# Reshaping a minibinder against a DinB family protein

An arginine stands on one helix of the target, a DinB family protein from a Chloroflexota bacterium, flanked by acidic and polar residues. Nearby strands and loops complete the site, which a 63-residue minibinder faced with its second and third helices.

Target sequence: MSERKEALRSHMELQHAASWAVLEGLKESDMSVEVYSAVEGTWTVKDLIGHLADGERGNLGQAQRLVAGEQTVPPDFDLDRWNRGAVRKAANRSSAELLTTIADSYSRALSFLESLDDMDLDKVGLHSSGAMMTTEDFLSRMVDHRLQHVTDIQAALG

Starting binder: MTEPVTPEEFRAAIDRLAERFGDDPIVANFVRNIRAVERSGNESEIQWYGQALRRALREKEAA

Every structure and binding outcome here was computed, not measured. Each trial made two mutations in the working design, the best binder so far, which at first was the starting binder.

## 1. Positions 40 and 49

The first trial put phenylalanine in place of Ser40, on helix 2, and arginine in place of Tyr49, on helix 3. The serine grazed the target's Ala38, while the tyrosine rested against target Leu79 and Ser129.

Adding these mutations was predicted to weaken binding. No reliable bound arrangement emerged, though arginine may have been a poor substitute for a packing ring.

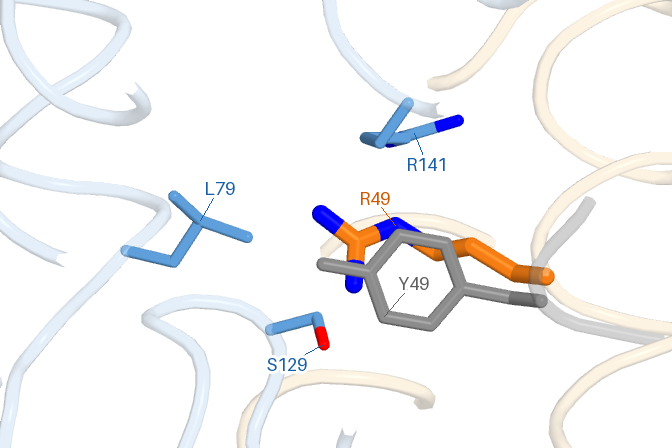
Arginine in place of Tyr49, overlaid on the earlier pose near target Leu79, Ser129 and Arg141, with the old side chain gray, the new one orange and target residues blue. In every panel, a dashed line is a polar contact in that particular model; the discussion ignores those that don't recur across predictions.

## 2. Positions 44 and 48

Helix 3 received tyrosine in place of Ser44 and glutamate in place of Trp48. The serine hydrogen-bonded to the target's Tyr36, Asp152 and Gln148 backbone; the tryptophan lay against target Ser129, Met133 and Arg141.

In predicted binding, the advantage went to the working design. The variant could not be placed with confidence, perhaps because glutamate lacked the indole's broad nonpolar face.

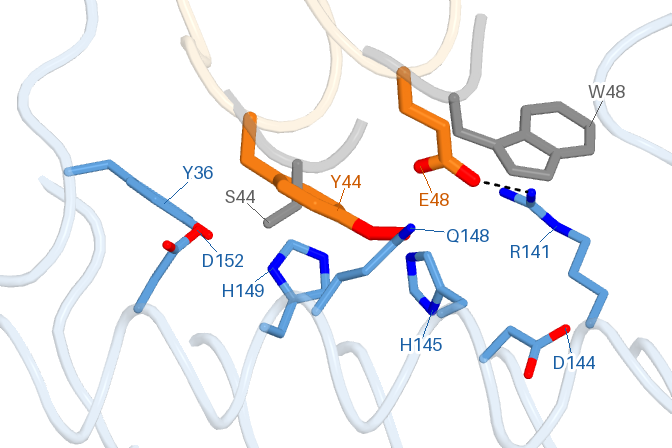
Tyrosine in place of Ser44 and glutamate in place of Trp48, with target Tyr36, Arg141, Gln148 and Asp152.

## 3. Positions 29 and 48

Next came histidine in place of Asn29 and phenylalanine in place of Trp48. From helix 2, the asparagine hydrogen-bonded to the target backbone at Pro75 and Phe77; the tryptophan still covered target Ser129, Met133 and Arg141.

The bottom line was poorer predicted binding, with no dependable pose. Histidine may not have reproduced the amide's hydrogen-bond geometry, though the smaller ring at 48 could also have mattered.

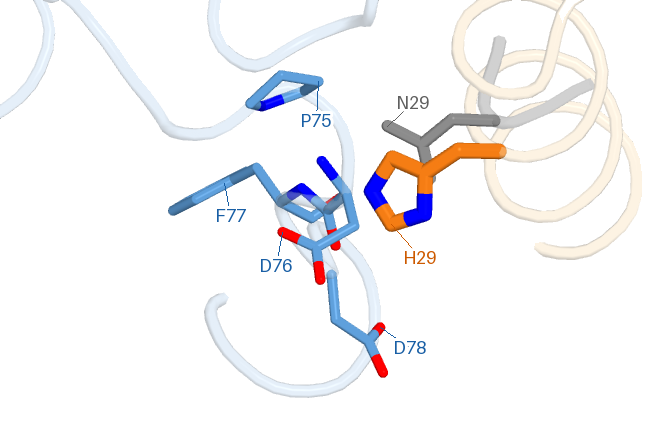
Histidine in place of Asn29, overlaid on the earlier pose beside target Pro75, Asp76 and Phe77.

## 4. Positions 25 and 42

This trial introduced isoleucine in place of Pro25, on helix 2, and aspartate in place of Asn42, in the following loop. The proline had no lasting target contact, and the asparagine leaned on target Tyr36.

With these mutations, the target was expected to be held more tightly, and the variant became the working design. Ile25 packed against target Asp76, and the binder's Ile26 now met target Pro75 and Leu126. Asp42 still touched target Tyr36 but sat near the like-charged target Asp152. The added packing plausibly outweighed that repulsion and the loss of hydrogen bonds to target Pro75 and His145.

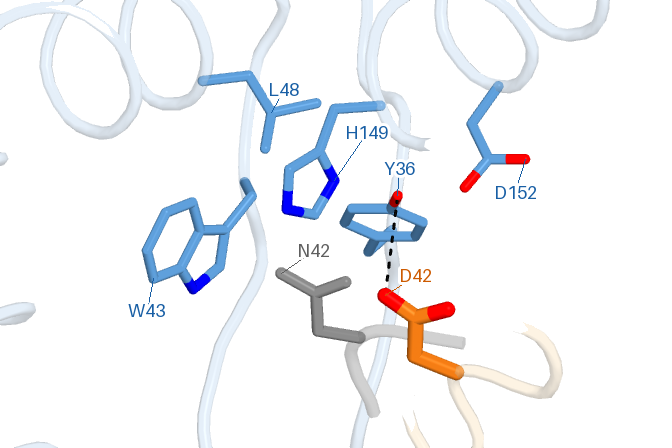
Aspartate in place of Asn42, with target Tyr36, His149 and Asp152.

## 5. Positions 45 and 49

Helix 3 took serine in place of Glu45 and histidine in place of Tyr49. The glutamate formed a salt bridge with target Arg141 and a hydrogen bond with target Gln148; the tyrosine touched target Ser129.

These mutations were predicted to make binding much weaker, and the binder's placement became uncertain. Short, neutral serine could not supply a salt bridge, one likely cost.

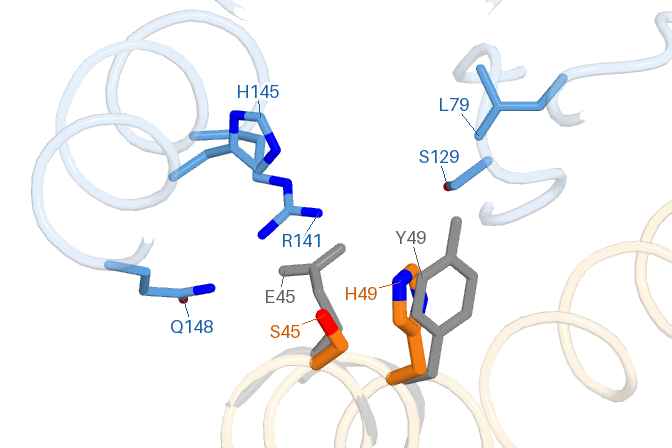
Histidine in place of Tyr49 and serine in place of Glu45, overlaid on the earlier pose with target Ser129, Arg141 and Gln148.

## 6. Positions 26 and 30

Helix 2 was given histidine in place of Ile26 and arginine in place of Phe30. The isoleucine nestled against target Pro75 and Leu126, and the phenylalanine against target Gly130 and Ala131.

The working design held a large advantage in predicted binding. The variant had no trustworthy pose, suggesting that this nonpolar patch tolerated polar replacements badly.

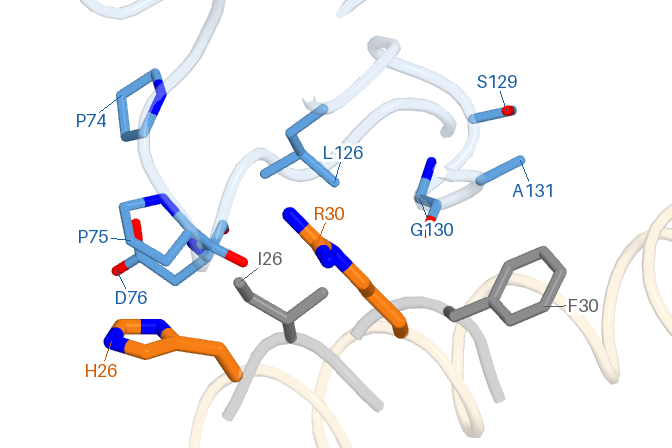
Arginine in place of Phe30 and histidine in place of Ile26, overlaid on the earlier pose with target Pro75, Leu126, Gly130 and Ala131.

## 7. Positions 36 and 44

Here the mutations were lysine in place of Ala36, on helix 2, and phenylalanine in place of Ser44. The alanine by now had no persistent contact, and the serine only packed against target Gln148.

The upshot was improved predicted binding, so both were carried forward. Lys36 formed a salt bridge with target Asp80, and Phe44 spread across target Asp144, His145 and Gln148. The binder shifted, ending Asp42's close approach to target Asp152 and Trp48's contact with target Ser129. Charge pairing, broader packing and relieved repulsion may all have helped.

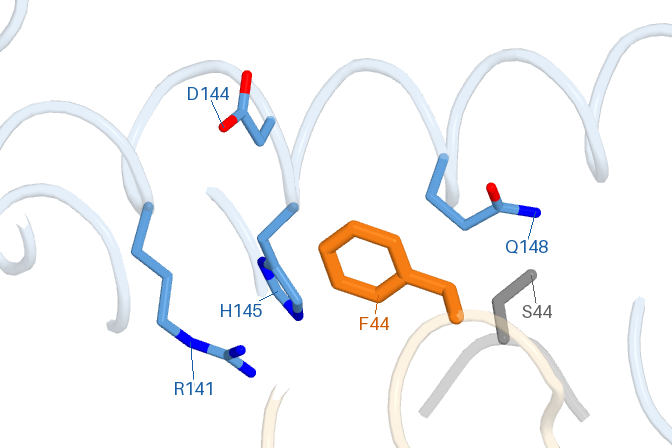
Phenylalanine in place of Ser44, with target Asp144, His145 and Gln148.

## 8. Positions 36 and 55

The binder received methionine in place of Lys36 and, on helix 3, tyrosine in place of Arg55. The old residues formed salt bridges with target Asp80 and Asp137, respectively.

With this pair, the modelled hold on the target was far weaker, and no convincing complex formed. The likely reason was that neither neutral replacement could balance an aspartate's charge.

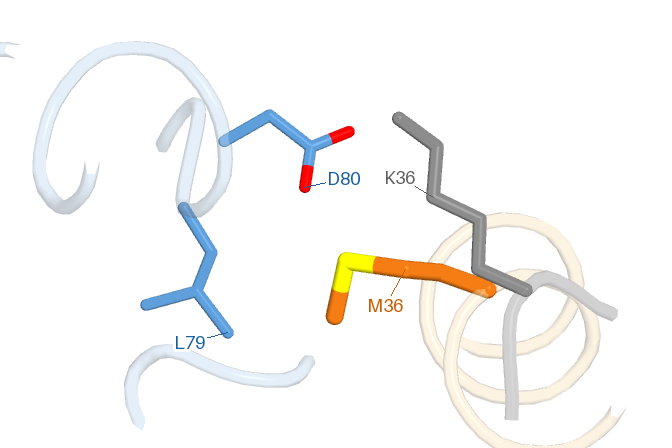
Methionine in place of Lys36, overlaid on the earlier pose near target Leu79 and Asp80.

## 9. Positions 52 and 58

This trial placed phenylalanine in place of Ala52 and alanine in place of Arg58, both on helix 3. Ala52 only brushed target Ala131, and Arg58 had no regular partner on the target.

Adding them was predicted to tighten binding, and the variant became the working design. Phe52 packed against target Ala131, Met133 and Asp137, while Ala58 made no steady contact. The binder's Trp48 also reached target Ser140, and its Tyr49 gained packing and a hydrogen bond with target Arg141. The new ring probably filled spare room, although it was not tested alone.

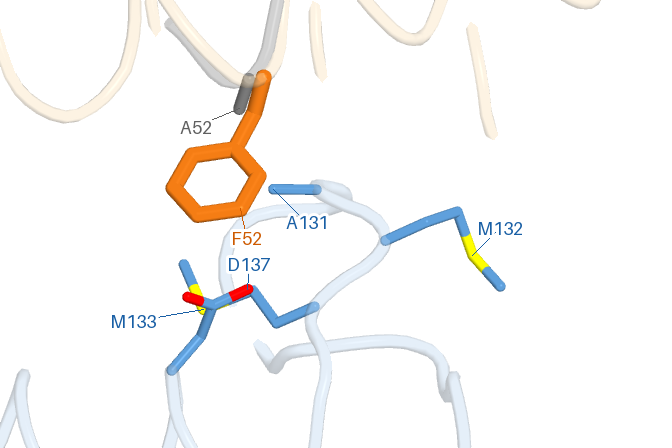
Phenylalanine in place of Ala52, with target Ala131, Met133 and Asp137.

## 10. Positions 25 and 49

Next were valine in place of Ile25 and aspartate in place of Tyr49. The isoleucine touched target Asp76; the tyrosine lay against target Ser129, Ala131 and Arg141, hydrogen-bonding to the last.

Predicted binding strongly favored the working design. Val25 kept its contact, but Asp49 made no stable one. Despite a charge complementary to the target's arginine, it apparently lacked tyrosine's reach and surface.

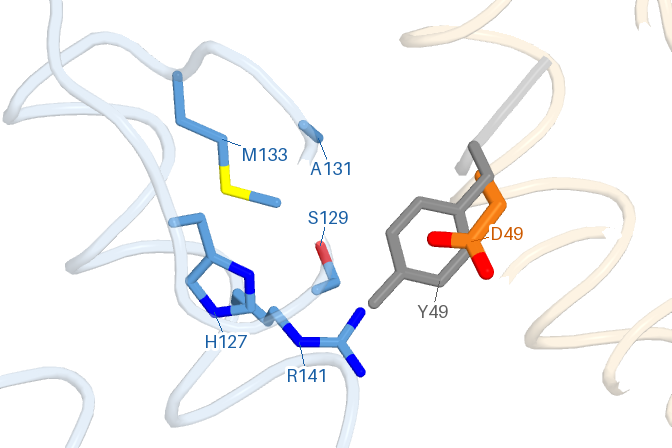
Aspartate in place of Tyr49, with target Ser129, Ala131 and Arg141.

## 11. Positions 42 and 48

This variant carried asparagine in place of Asp42 and phenylalanine in place of Trp48. The aspartate now hydrogen-bonded to target Gln148, and the tryptophan covered target Met133, Ser140 and Arg141.

On balance, predicted binding was about the same, and the working design stayed. Phe48 kept target Met133 and Arg141 but missed Ser140, and the binder's Tyr49 stopped packing on that arginine. Asn42 gave up the hydrogen bond, but it and binder Glu45 met target Val39, possibly offsetting the losses.

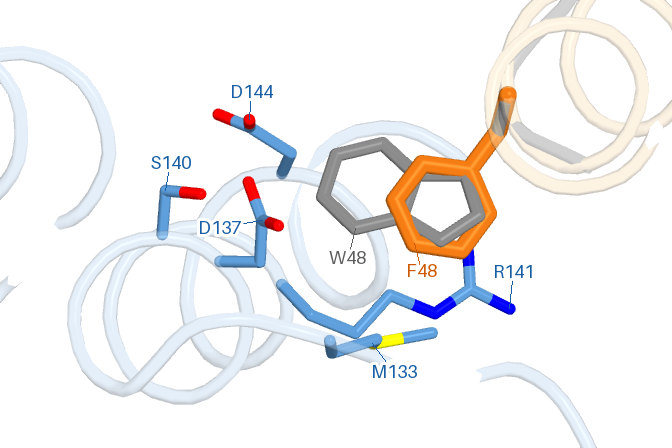
Phenylalanine in place of Trp48, with target Met133, Ser140 and Arg141.

## 12. Positions 7 and 48

Leucine in place of Pro7, on helix 1, accompanied phenylalanine in place of Trp48. The proline had no steady target contact, whereas the tryptophan spanned target Met133, Ser140 and Arg141.

With these mutations, the target was expected to be held more weakly. Leu7 gained no contact, Phe48 again missed target Ser140, and binder Tyr49 lost its hydrogen bond to target Arg141. The smaller ring may have supported its neighbor less well.

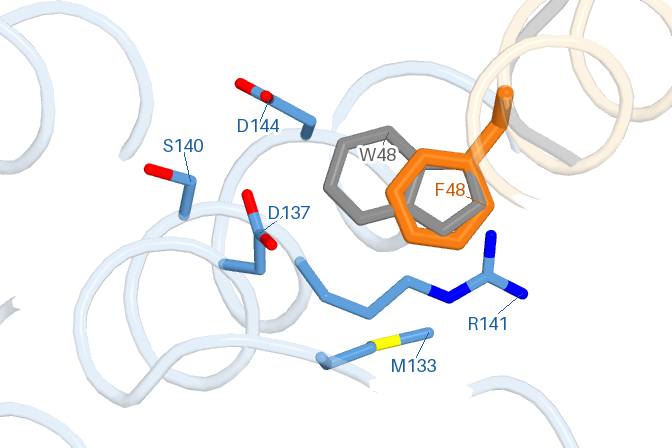
Phenylalanine in place of Trp48, near target Met133, Asp137, Ser140 and Arg141.

## 13. Positions 48 and 60

Phenylalanine in place of Trp48 was now paired with leucine in place of Lys60, late in helix 3. The tryptophan had the same three partners, and the lysine had no consistent one.

The pair was predicted to make binding much weaker, leaving no credible pose. The contacts did not explain why this loss exceeded those of other variants with Phe48.

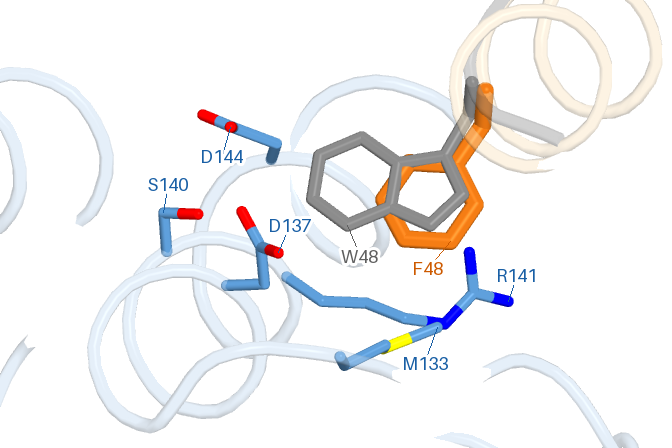
Phenylalanine in place of Trp48, shown with target Met133, Ser140, Arg141 and Asp144.

## 14. Positions 45 and 52

The mutations were aspartate in place of Glu45, which paired with target Arg141, and asparagine in place of Phe52, which covered target Ala131, Met133 and Asp137.

In predicted binding, the working design won by a wide margin, and the variant's position was unresolved. Aspartate kept the charge but may have been too short, while asparagine offered little nonpolar surface.

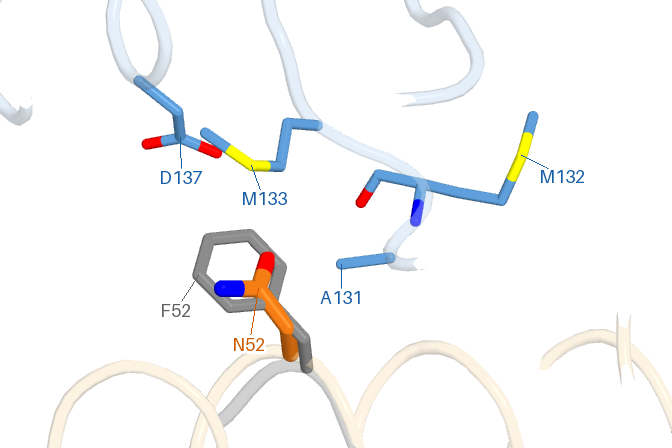
Asparagine in place of Phe52, with target Ala131, Met133 and Asp137.

## 15. Positions 44 and 52

This trial used serine in place of Phe44 and leucine in place of Phe52. The first ring lay over target Asp144, His145 and Gln148, the second over target Ala131, Met133 and Asp137.

The result was far poorer predicted binding. Ser44 retained only target Gln148, and Leu52 no longer reached target Asp137. As the binder shifted, its Trp48 traded target Ser140 for His127 and Ser129, and its Tyr49 let go of target Arg141. The two rings together seemed to keep helix 3 seated.

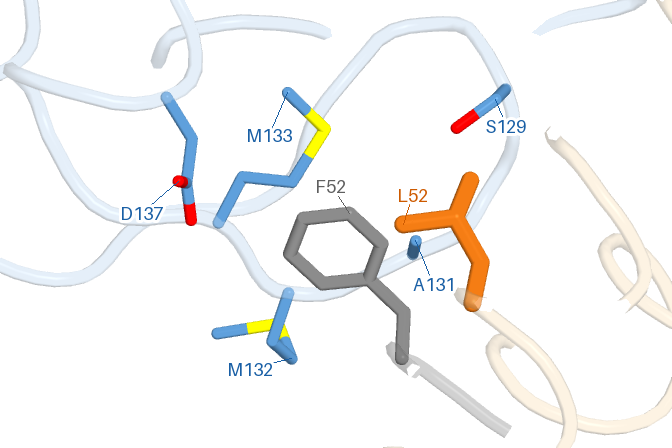
Leucine in place of Phe52, with target Ala131, Met133 and Asp137.

## 16. Positions 26 and 55

The binder took tyrosine in place of Ile26, which touched target Pro75 and Leu126, and asparagine in place of Arg55, which paired with target Asp137.

With both, the target was expected to be held much more weakly. Tyr26 kept the same partners, but Asn55 had no lasting contact, and binder Ile25 left target Asp76. The binder's Asn29 regained a hydrogen bond to the target's Pro75 backbone, and its Asn33 packed on target Ser129. These gains probably could not offset the missing salt bridge, though tyrosine's bulk may also have hurt.

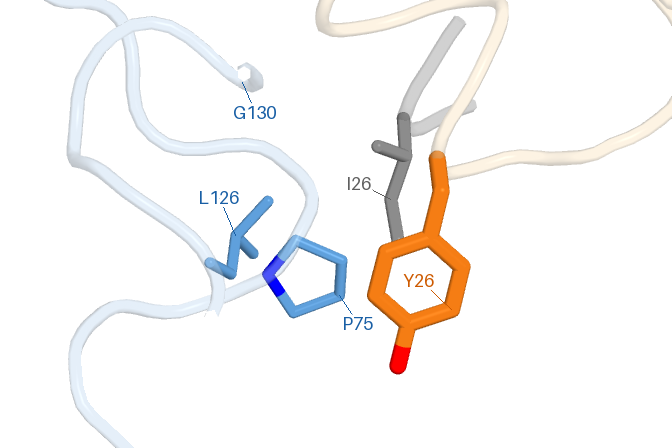
Tyrosine in place of Ile26, with target Pro75, Leu126 and Gly130.

## What the target wants from a binder

The best design came from trial 9 and carried Ile25, Lys36, Asp42, Phe44, Phe52 and Ala58. Its interface was modelled with confidence, and its predicted binding far surpassed the starting binder's.

Final binder: MTEPVTPEEFRAAIDRLAERFGDDIIVANFVRNIRKVERSGDEFEIQWYGQFLRRALAEKEAA

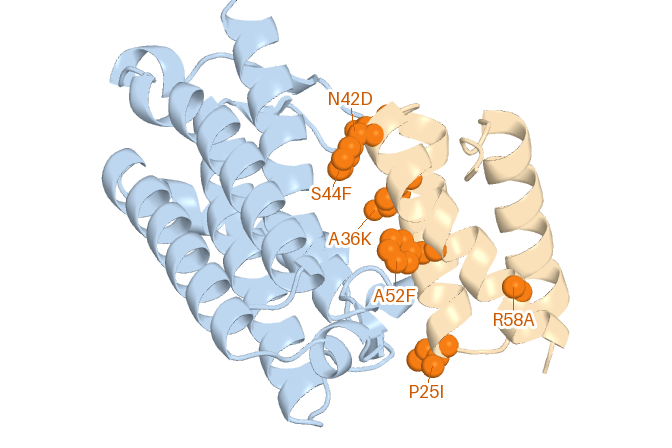
The final complex, with the target pale blue, the binder pale orange and side chains that differ from the start as orange spheres.

On binder helix 3, the predictions favored large aromatic side chains: Phe44 over target His145 and Gln148, Trp48 and Tyr49 against target Arg141, and Phe52 on target Ala131 and Met133. They also favored long, complementary charges, with binder Glu45, Lys36 and Arg55 meeting target Arg141, Asp80 and Asp137, respectively.

On helix 2, the favored designs used nonpolar Ile25, Ile26 and Phe30 against the target's loop and strands, while Asn29 and Asn33 hydrogen-bonded to its backbone. Binder position 42 appeared to accept aspartate or asparagine.

Because mutations came in pairs, individual contributions remained inferences. Still, the predictions argued against neutralizing or shortening the salt-bridging residues, making the nonpolar patch polar, or shrinking the rings. Even phenylalanine in place of Trp48 never did better than a tie.